Mutational analysis of a nanobody designed against a Facklamia hominis DUF4256 protein

The target was a DUF4256 domain-containing protein from Facklamia hominis, and the sequence used may represent a single domain of it. The binding site centred on a strand running from T104 to N110, which includes F106, I107, Y108 and H109. Around it lay the strand residues L96, F97 and D99, the helical residues L67, I89 and L92, and loops carrying R40, Y102, Y115 and K117.

Target sequence: MKVLAGETWPFAGLILLDCYQKAPKERESLCYDQTARLGRKKFPPVSSVLEELAHLGSDLLTPDQYLAIQALLPLDEKGSSWLLTPPAIRELGGALFGDYRYQTSFIYHNGTESYYKERGFRTYLLLTDWPKP

Starting nanobody: QVQLQESGGGLVQAGGSLRLTCALSERIPSNFILGWFRQPPGKEREFVASLLVKYGITHYTDSVKGRFTISRDNAENTLYLQMNSLKTEDTAVYYCAAFDRGDDDDDDDYDYWGQGTQVTVSS

Computed backbone of the complex, before any changes:
């Protein structure tokens, strides 16, 4: 975990970010949400990203937040991370994830029901009691 | 295996325009991402633009925003990069790319690259 801030910053203040190099086992091979999980006919995962977030009490990064962090600290050089997906995309059955390849960040998409063994998710907490840098 | 071939490069004066074309050897499934990269002389390859085809969402590196437009033609299986207001710093070999990301644990990820086309912007 690392405390982060930047000048052009899509957060309300300092954040405590989940900066793992290799995702914990319990965060991998999860689809996006419960509806997608319960709708799979073959090989449903044991949980989903949004179900795990409800247990953790943490927030999922938006694409803009993810890209801002990647400019400071490259994440997902070998894996990828699910991102908070806009409702318009989710209503079409899709979800967003990102990685870092070729010295740049990418935002990808797949079905909400998809999952991958090296795709996890990252959480952050807003540190409202800490002074801004 | 997807094959990509760029065309439309060449010599142009600063302030001019070029349109790069990338022909793809087969129809691209909607889950792919398409993109353009460039390699300036003596520098590493850098990101230019990407397109999330299904949703029509684009991203651009800051130095080309407002000047370059990525697009595609579904019927012709073709990716474009419209480059306007060209500057000498846009001189590079331009590559198109397609990225296939798997949708469960049994799938592999694949990255497909073109051979590149030279763009030279003279002052």
């Amino acid at each position: 975990m690392k405390v982060l801030a930047g000048e052009t910053w899509p957060f309300a203040g300092l954040i405590l970010l989940d900066c793992y190099q290799k995702a914990p086992k319990e965060r991998e091979s999860l689809c996006y949400d419960q509806t997608a999980r319960l709708g799979r006919k073959k090989f449903p995962p044991v949980s989903s990203v949004l179900e795990e977030l409800a247990h953790l009490g943490s927030d999922l990064l938006t694409p803009d937040q993810y890209l801002a962090i990647q400019a400071l600290l490259p994440l997902d050089e070998k894996g990828s991370s699910w991102l908070l997906t806009p409702p318009a995309i989710r209503e079409l059955g899709g979800a967003l994830f990102g990685d870092y390849r070729y010295q740049t960040s990418f935002i990808y998409h797949n079905g909400t029901e998809s999952y991958y063994k090296e795709r996890g998710f990252r959480t952050y907490l807003l540190l409202t009691d800490w002074p801004k840098p | 295996q997807v094959q990509l071939q760029e065309s439309g490069g060449g010599l142009v004066q600063a302030g001019g325009s070029l349109r790069l074309t990338c022909a793809l050897s087969e129809r691209i499934p909607s889950n792919f991402i398409l993109g353009w990269f460039r390699q300036p002389p003596g520098k590493e390859r850098e990101f230019v633009a990407s397109l999330l085809v299904k949703y029509g969402i684009t991203h651009y590196t800051d130095s080309v925003k407002g000047r370059f437009t990525i697009s595609r033609d579904n019927a012709e299986n073709t990716l474009y990069l419209q480059m306007n207001s060209l500057k000498t710093e846009d001189t590079a070999v331009y590559y198109c790319a397609a990225f296939d990301r798997g949708d469960d644990d049994d799938d592999d990820d694949y990255d497909y690259w073109g051979q590149g086309t030279q763009v030279t912007v003279s002052s």

Residues are numbered sequentially along each chain, not by an antibody scheme. All structures were modelled, and every statement about binding rests on a computed assessment of the interface rather than a measurement. Each design was compared with the baseline, the best design up to that point. All mutations were in the binder.

The first design combined G102Q and D103F in CDR3 and was predicted to diminish binding greatly. In the baseline, the backbones of these residues hydrogen-bonded to target N110 and Y115, respectively. The mutant could not be placed reliably on the target. The loop may have needed the flexibility of glycine or lacked room for the larger side chains, but the two effects could not be separated.

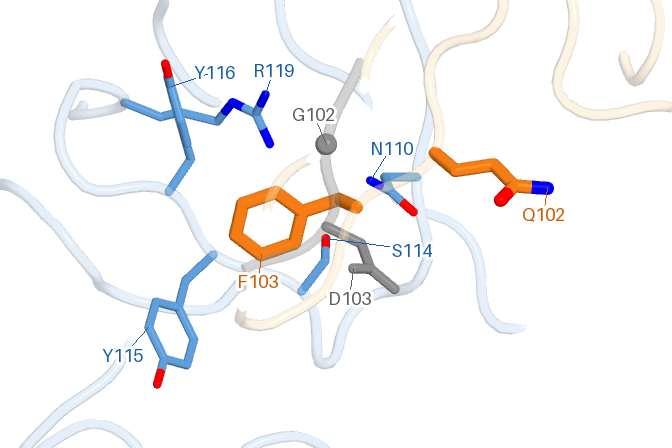
Binder mutations G102Q and D103F near target N110, Y115 and R119, with old side chains in gray, new ones in orange and target residues in blue. In every panel, a dashed line is a polar contact in that particular model; the text counts only contacts that most of the models share.

D104F, also in CDR3, was predicted to be tolerated, with no clear gain. Like the aspartate, the phenylalanine lay against target Y115 and kept the hydrogen bond between their backbones, which requires no particular side chain. It also reached target F43, but this extra aromatic contact did not displace the baseline.

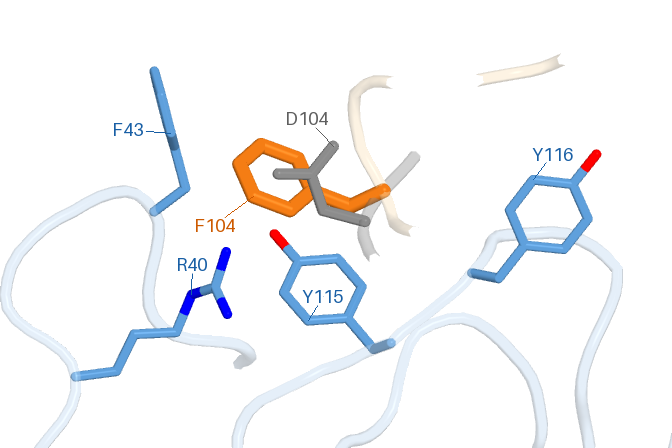
Binder D104F with target R40, F43 and Y115.

Pairing L52F in CDR2 with D105M in CDR3 was predicted to be highly damaging. Binder L52 had rested on target H109, while D105 had contacted target Y115 and K117 and hydrogen-bonded to S29 and K117. Methionine cannot reproduce the hydrogen bonds of a carboxylate, and phenylalanine needs more room than leucine. With no dependable model of the complex, either could have been responsible.

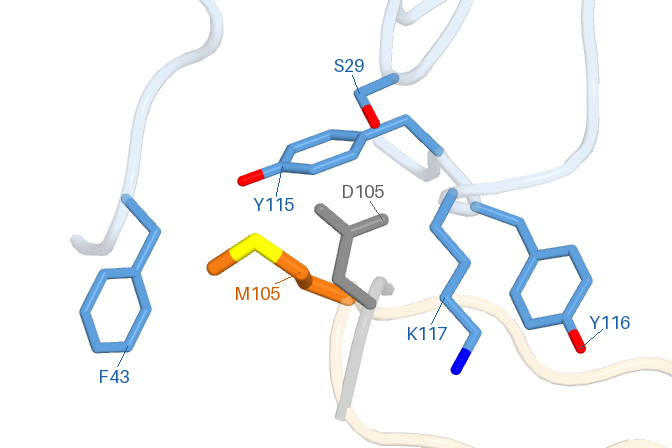
Binder D105M with target S29, Y115 and K117.

S50W in CDR2 was predicted to boost binding greatly. The serine had made no consistent contact, whereas the tryptophan lay across target S105, F106 and I107 and hydrogen-bonded to the S105 backbone. An indole offers both a broad nonpolar face and an NH donor, which probably suited this hydrophobic strand and its accessible backbone. Binder F37 and F47 lost contact with target F106 and binder E44 lost its bond to target Q103, but binder I33 gained F106 and L52 gained target Y108. This design became the baseline.

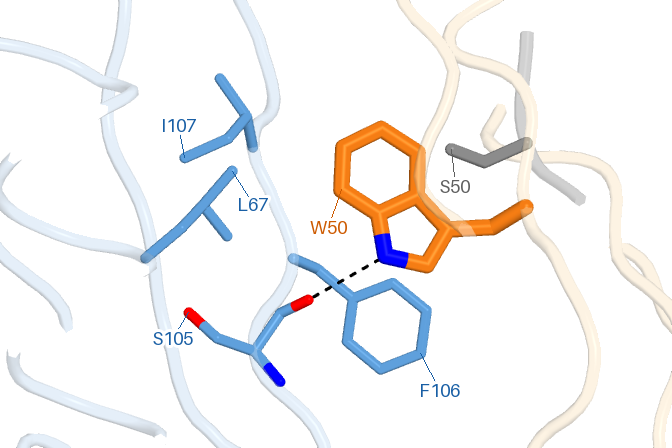
Binder S50W with target S105, F106 and I107.

At the same position, W50L was predicted to diminish binding severely, and no credible bound arrangement emerged. Leucine is nonpolar, but it can neither donate a side-chain hydrogen bond to target S105 nor cover as much of the strand. Hydrophobicity alone therefore appeared insufficient, and W50 was retained.

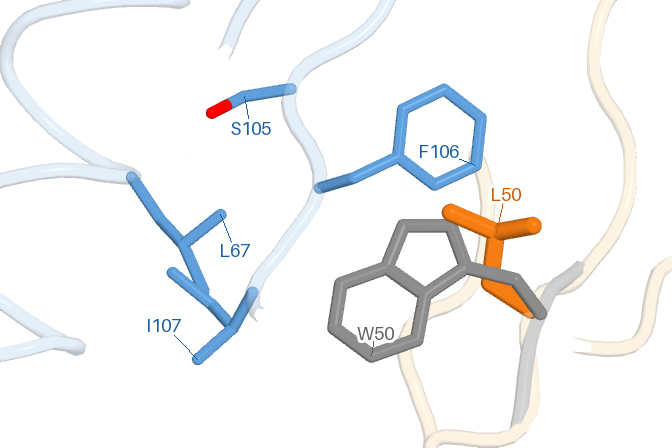
Binder W50L, laid onto the earlier design's pose, with target S105, F106 and I107.

The CDR2 mutation L52Y was predicted to be very damaging. The leucine had sat against target Y108 and H109, and with tyrosine the position of the nanobody became uncertain. A long, rigid ring may not have fitted the space occupied by the shorter, branched side chain.

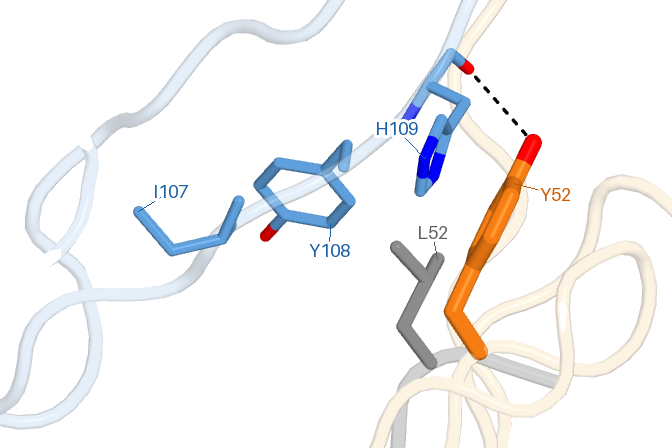
Binder L52Y with target I107, Y108 and H109.

Y55F, further along CDR2, was predicted to leave binding essentially unchanged. The ring still met target I89 and H109, although contact with L96 lapsed. The hydroxyl thus seemed to contribute little on this largely nonpolar patch. The baseline kept Y55.

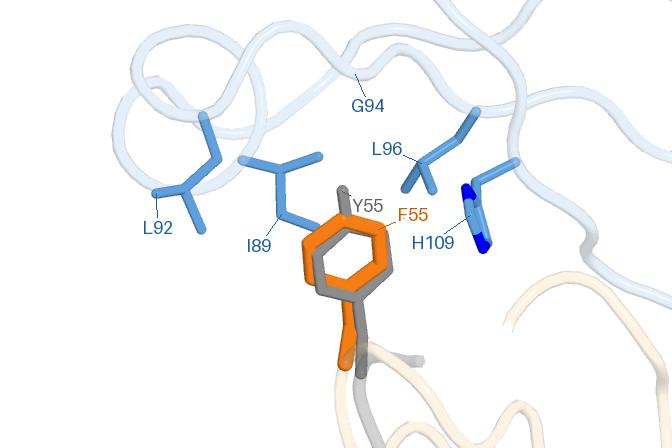
Binder Y55F with target I89, L96 and H109.

Together, the CDR3 mutations D103W and D109E were predicted to be tolerated. In this baseline, binder D103 only grazed target N110 and Y116, and the tryptophan hydrogen-bonded to N110 through its backbone. Binder D109 had formed a salt bridge with target R101, whereas the longer glutamate found no lasting partner. The changes may have offset each other or both been minor, and neither was kept.

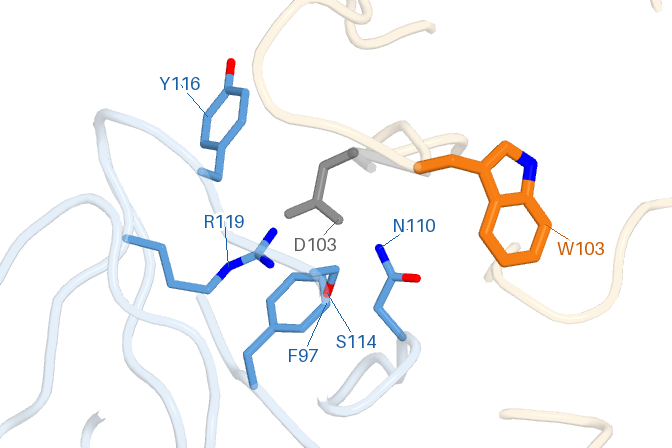
Binder D103W with target N110, S114 and Y116.

I33L in CDR1 was predicted to be advantageous. Both isomers contacted target F106 and Y108, so the difference may have lain in how they fitted against these rings. Elsewhere, binder F37 regained target F106, binder L52 reached target I107 and binder R101 met target F97, while binder Y55 lost target L96. Moving the branch point of the side chain plausibly let its neighbours settle more closely. The design became the baseline, carrying L33 and W50.

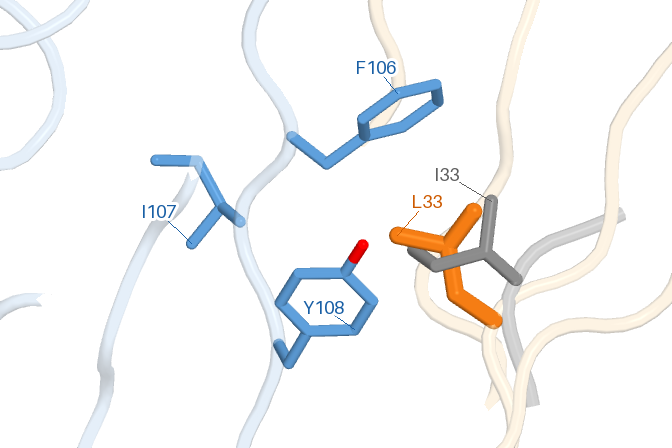
Binder I33L with target F106, I107 and Y108.

For D107E in CDR3, no appreciable change in binding was predicted. Both acids formed a salt bridge with target K117 and a backbone hydrogen bond to target Y116. The flexible lysine presumably accommodated the extra methylene. D107 remained in the baseline.

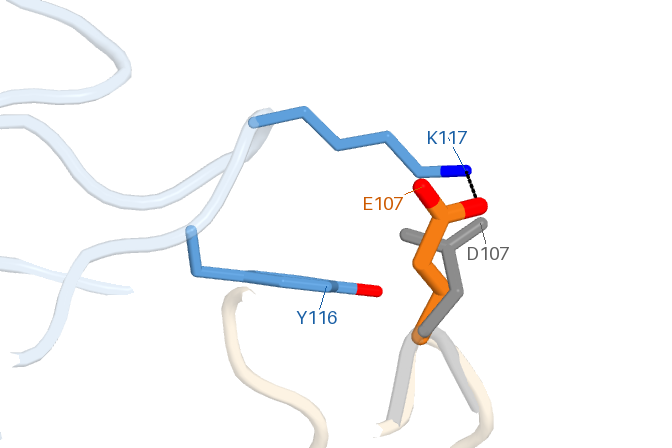
Binder D107E with target Y116 and K117.

L52F, now made alone, was predicted to diminish binding sharply. The phenylalanine kept target Y108 and H109 but exchanged I107 for L96. In CDR3, binder D103 lost its hydrogen bond to target N110, and binder D104 lost its salt bridge with target R40 and a hydrogen bond to the Y115 backbone. As with tyrosine, an aromatic ring seemed to fit poorly here, perhaps shifting the nanobody enough to disturb distant contacts.

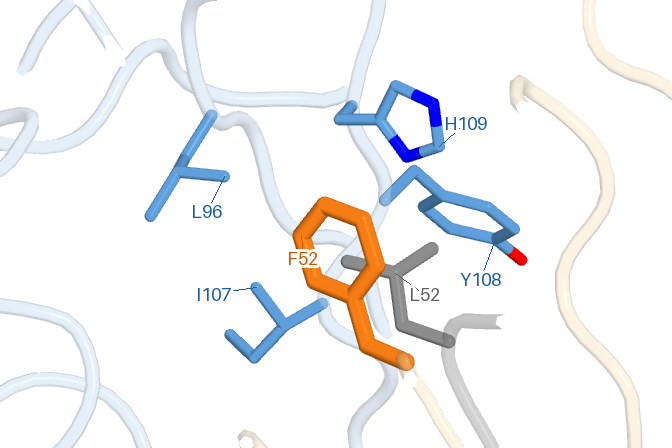
Binder L52F with target L96, I107, Y108 and H109.

L52S was predicted to be damaging, though less so than L52F. Serine maintained none of the leucine's contacts with target I107, Y108 and H109. Binder I57 picked up target L96, but binder D104 lost a hydrogen bond to the target Y115 backbone. With both larger and smaller replacements disfavoured, position 52 appeared to need a medium-sized aliphatic side chain, and leucine stayed.

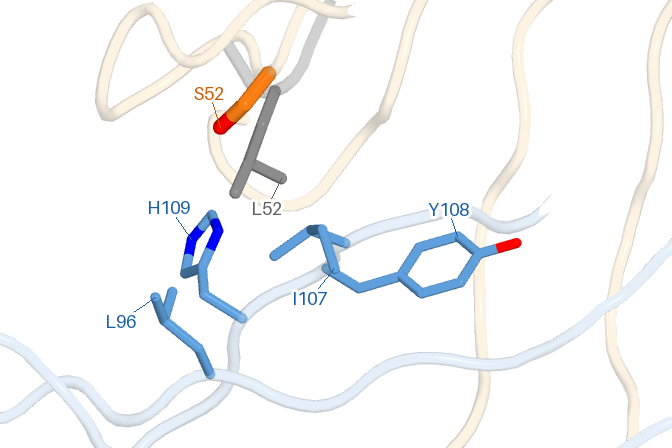
Binder L52S with target I107, Y108 and H109.

The combination of L33V in CDR1 and D100F in CDR3 was predicted to boost binding. Valine kept target Y108 but no longer reached F106, and binder N31 gained contact with target H109. Neither aspartate nor phenylalanine at position 100 engaged the target consistently. These contacts did not readily explain the gain, which could not be assigned to either mutation. Both entered the baseline alongside W50.

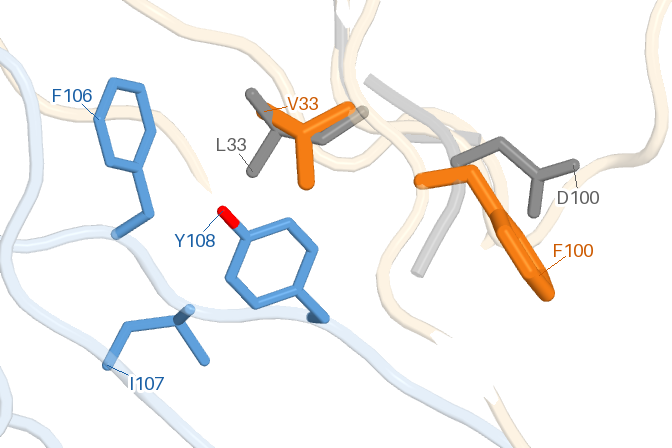
Binder L33V and D100F with target F106, I107 and Y108.

The reversion W50S, combined with D108E in CDR3, was predicted to diminish binding. Serine touched target F106 but gave up I107 and the hydrogen bond to S105. Binder D108 had only brushed target Y116, whereas glutamate formed a salt bridge with target K117. Binder N31 and G102 gained hydrogen bonds to target N110, but D103 lost its own, and binder D104 lost its salt bridge with target R40 and a bond to Y115. Given the earlier results at position 50, removal of the tryptophan was the likelier cause, although D108E was not tested alone. The baseline stood.

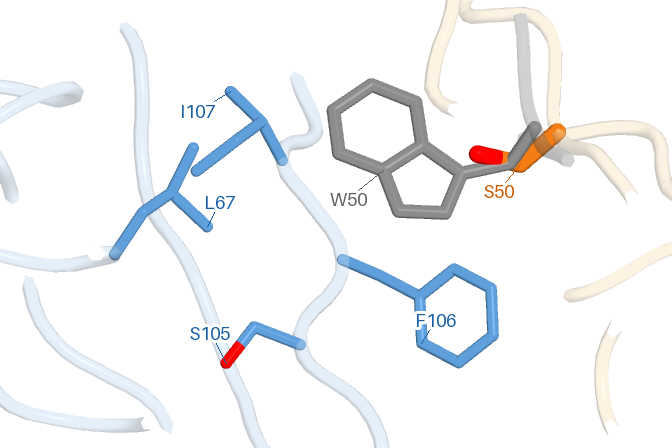
Binder W50S with target S105, F106 and I107.

D104Y was predicted to be damaging. The tyrosine contacted target F43 and Y115 and preserved the backbone pairing with Y115, but it lacked the aspartate's salt bridge with target R40 and its additional hydrogen bond to the Y115 backbone. Those interactions had been absent from the starting design, which may explain why D104F was tolerated there. Once they had formed, an aromatic ring seemed a poor exchange for the carboxylate.

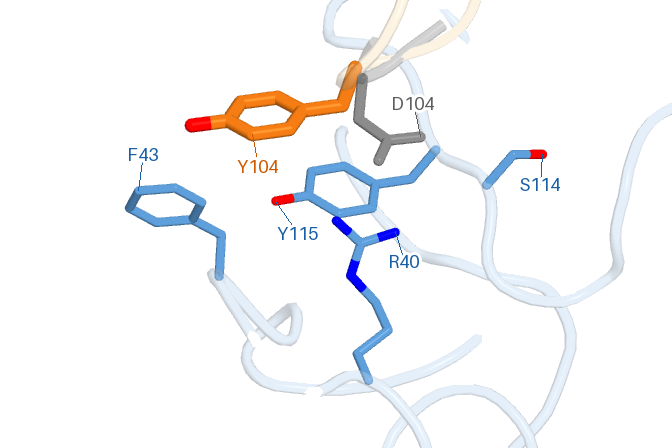
Binder D104Y with target R40, F43 and Y115.

A design carrying F99M and D104F, both in CDR3, was predicted to diminish binding greatly and gave no trustworthy model of the complex. Binder F99 had lain against target Y102 and F106, rings that a flexible methionine may match less well. D104F also removed the carboxylate that engaged target R40 and Y115. The contribution of each mutation was unresolved.

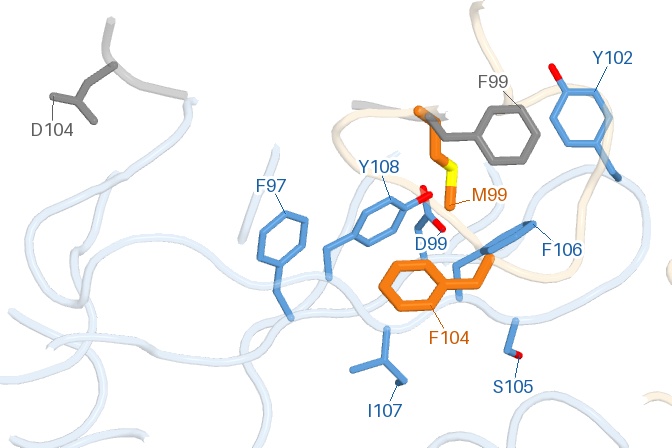
Binder F99M and D104F, laid onto the earlier design's pose, with target Y102, F106 and Y108.

D103V was predicted to be damaging. The aspartate's hydrogen bond to target N110 was replaced by backbone pairing with target Y115, while neighbouring binder D104 lost its hydrogen bonds to Y115 and its salt bridge with R40. New hydrogen bonds from binder N31 and G102 to target N110, and from binder D105 to target S29, did not compensate. The loop appeared to have shifted register. Since D103W had been tolerated within an earlier double mutant, the cost may have depended on valine's branching or on the contacts present in this baseline.

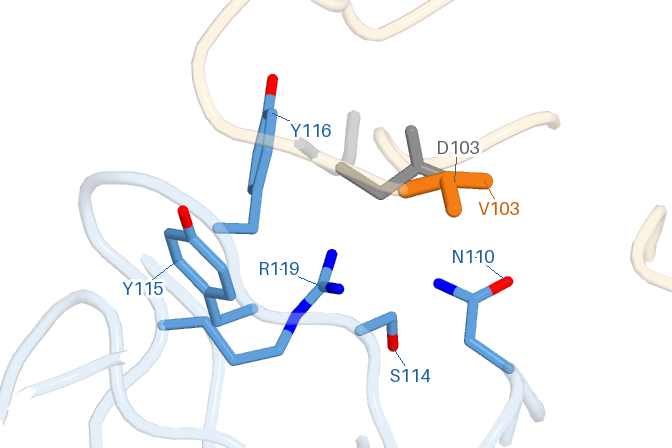
Binder D103V with target N110, S114 and Y115.

The best design overall carried I33V, S50W and D100F relative to the starting nanobody. It was predicted to bind far better than the start, and its interface was modelled with confidence.

Final nanobody: QVQLQESGGGLVQAGGSLRLTCALSERIPSNFVLGWFRQPPGKEREFVAWLLVKYGITHYTDSVKGRFTISRDNAENTLYLQMNSLKTEDTAVYYCAAFFRGDDDDDDDYDYWGQGTQVTVSS

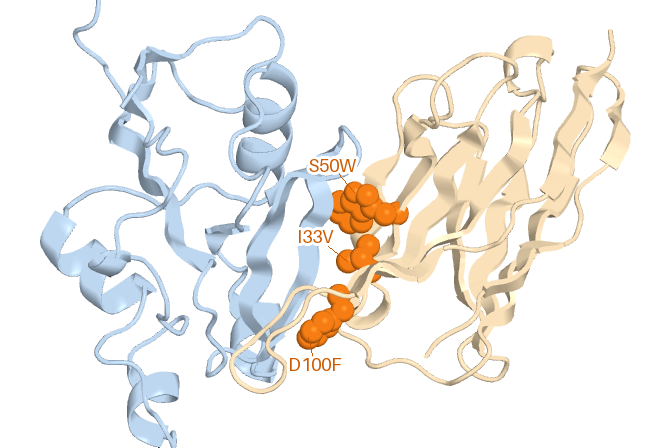
The final complex, with the target in pale blue, the binder in pale orange and side chains that differ from the start as orange spheres.

Overall, the predictions favoured close nonpolar coverage of the target strand from S105 to H109. They favoured tryptophan at binder position 50, covering target F106 and I107 while bonding to the S105 backbone, and leucine at 52, against target I107, Y108 and H109. Position 33 suited a compact aliphatic residue beside target Y108, and either tyrosine or phenylalanine served at 55. Binder F37, F99 and W113 surrounded target Y102, and binder R101 paired with target D99, although none was varied alone. At the polar edge, the predictions favoured aspartate at binder 103 and 104, facing target N110, R40 and Y115, and accepted either acid at 107 opposite target K117. They argued against smaller residues at 50, aromatic rings or serine at 52, and trading established polar contacts at 103 and 104 for hydrophobic ones.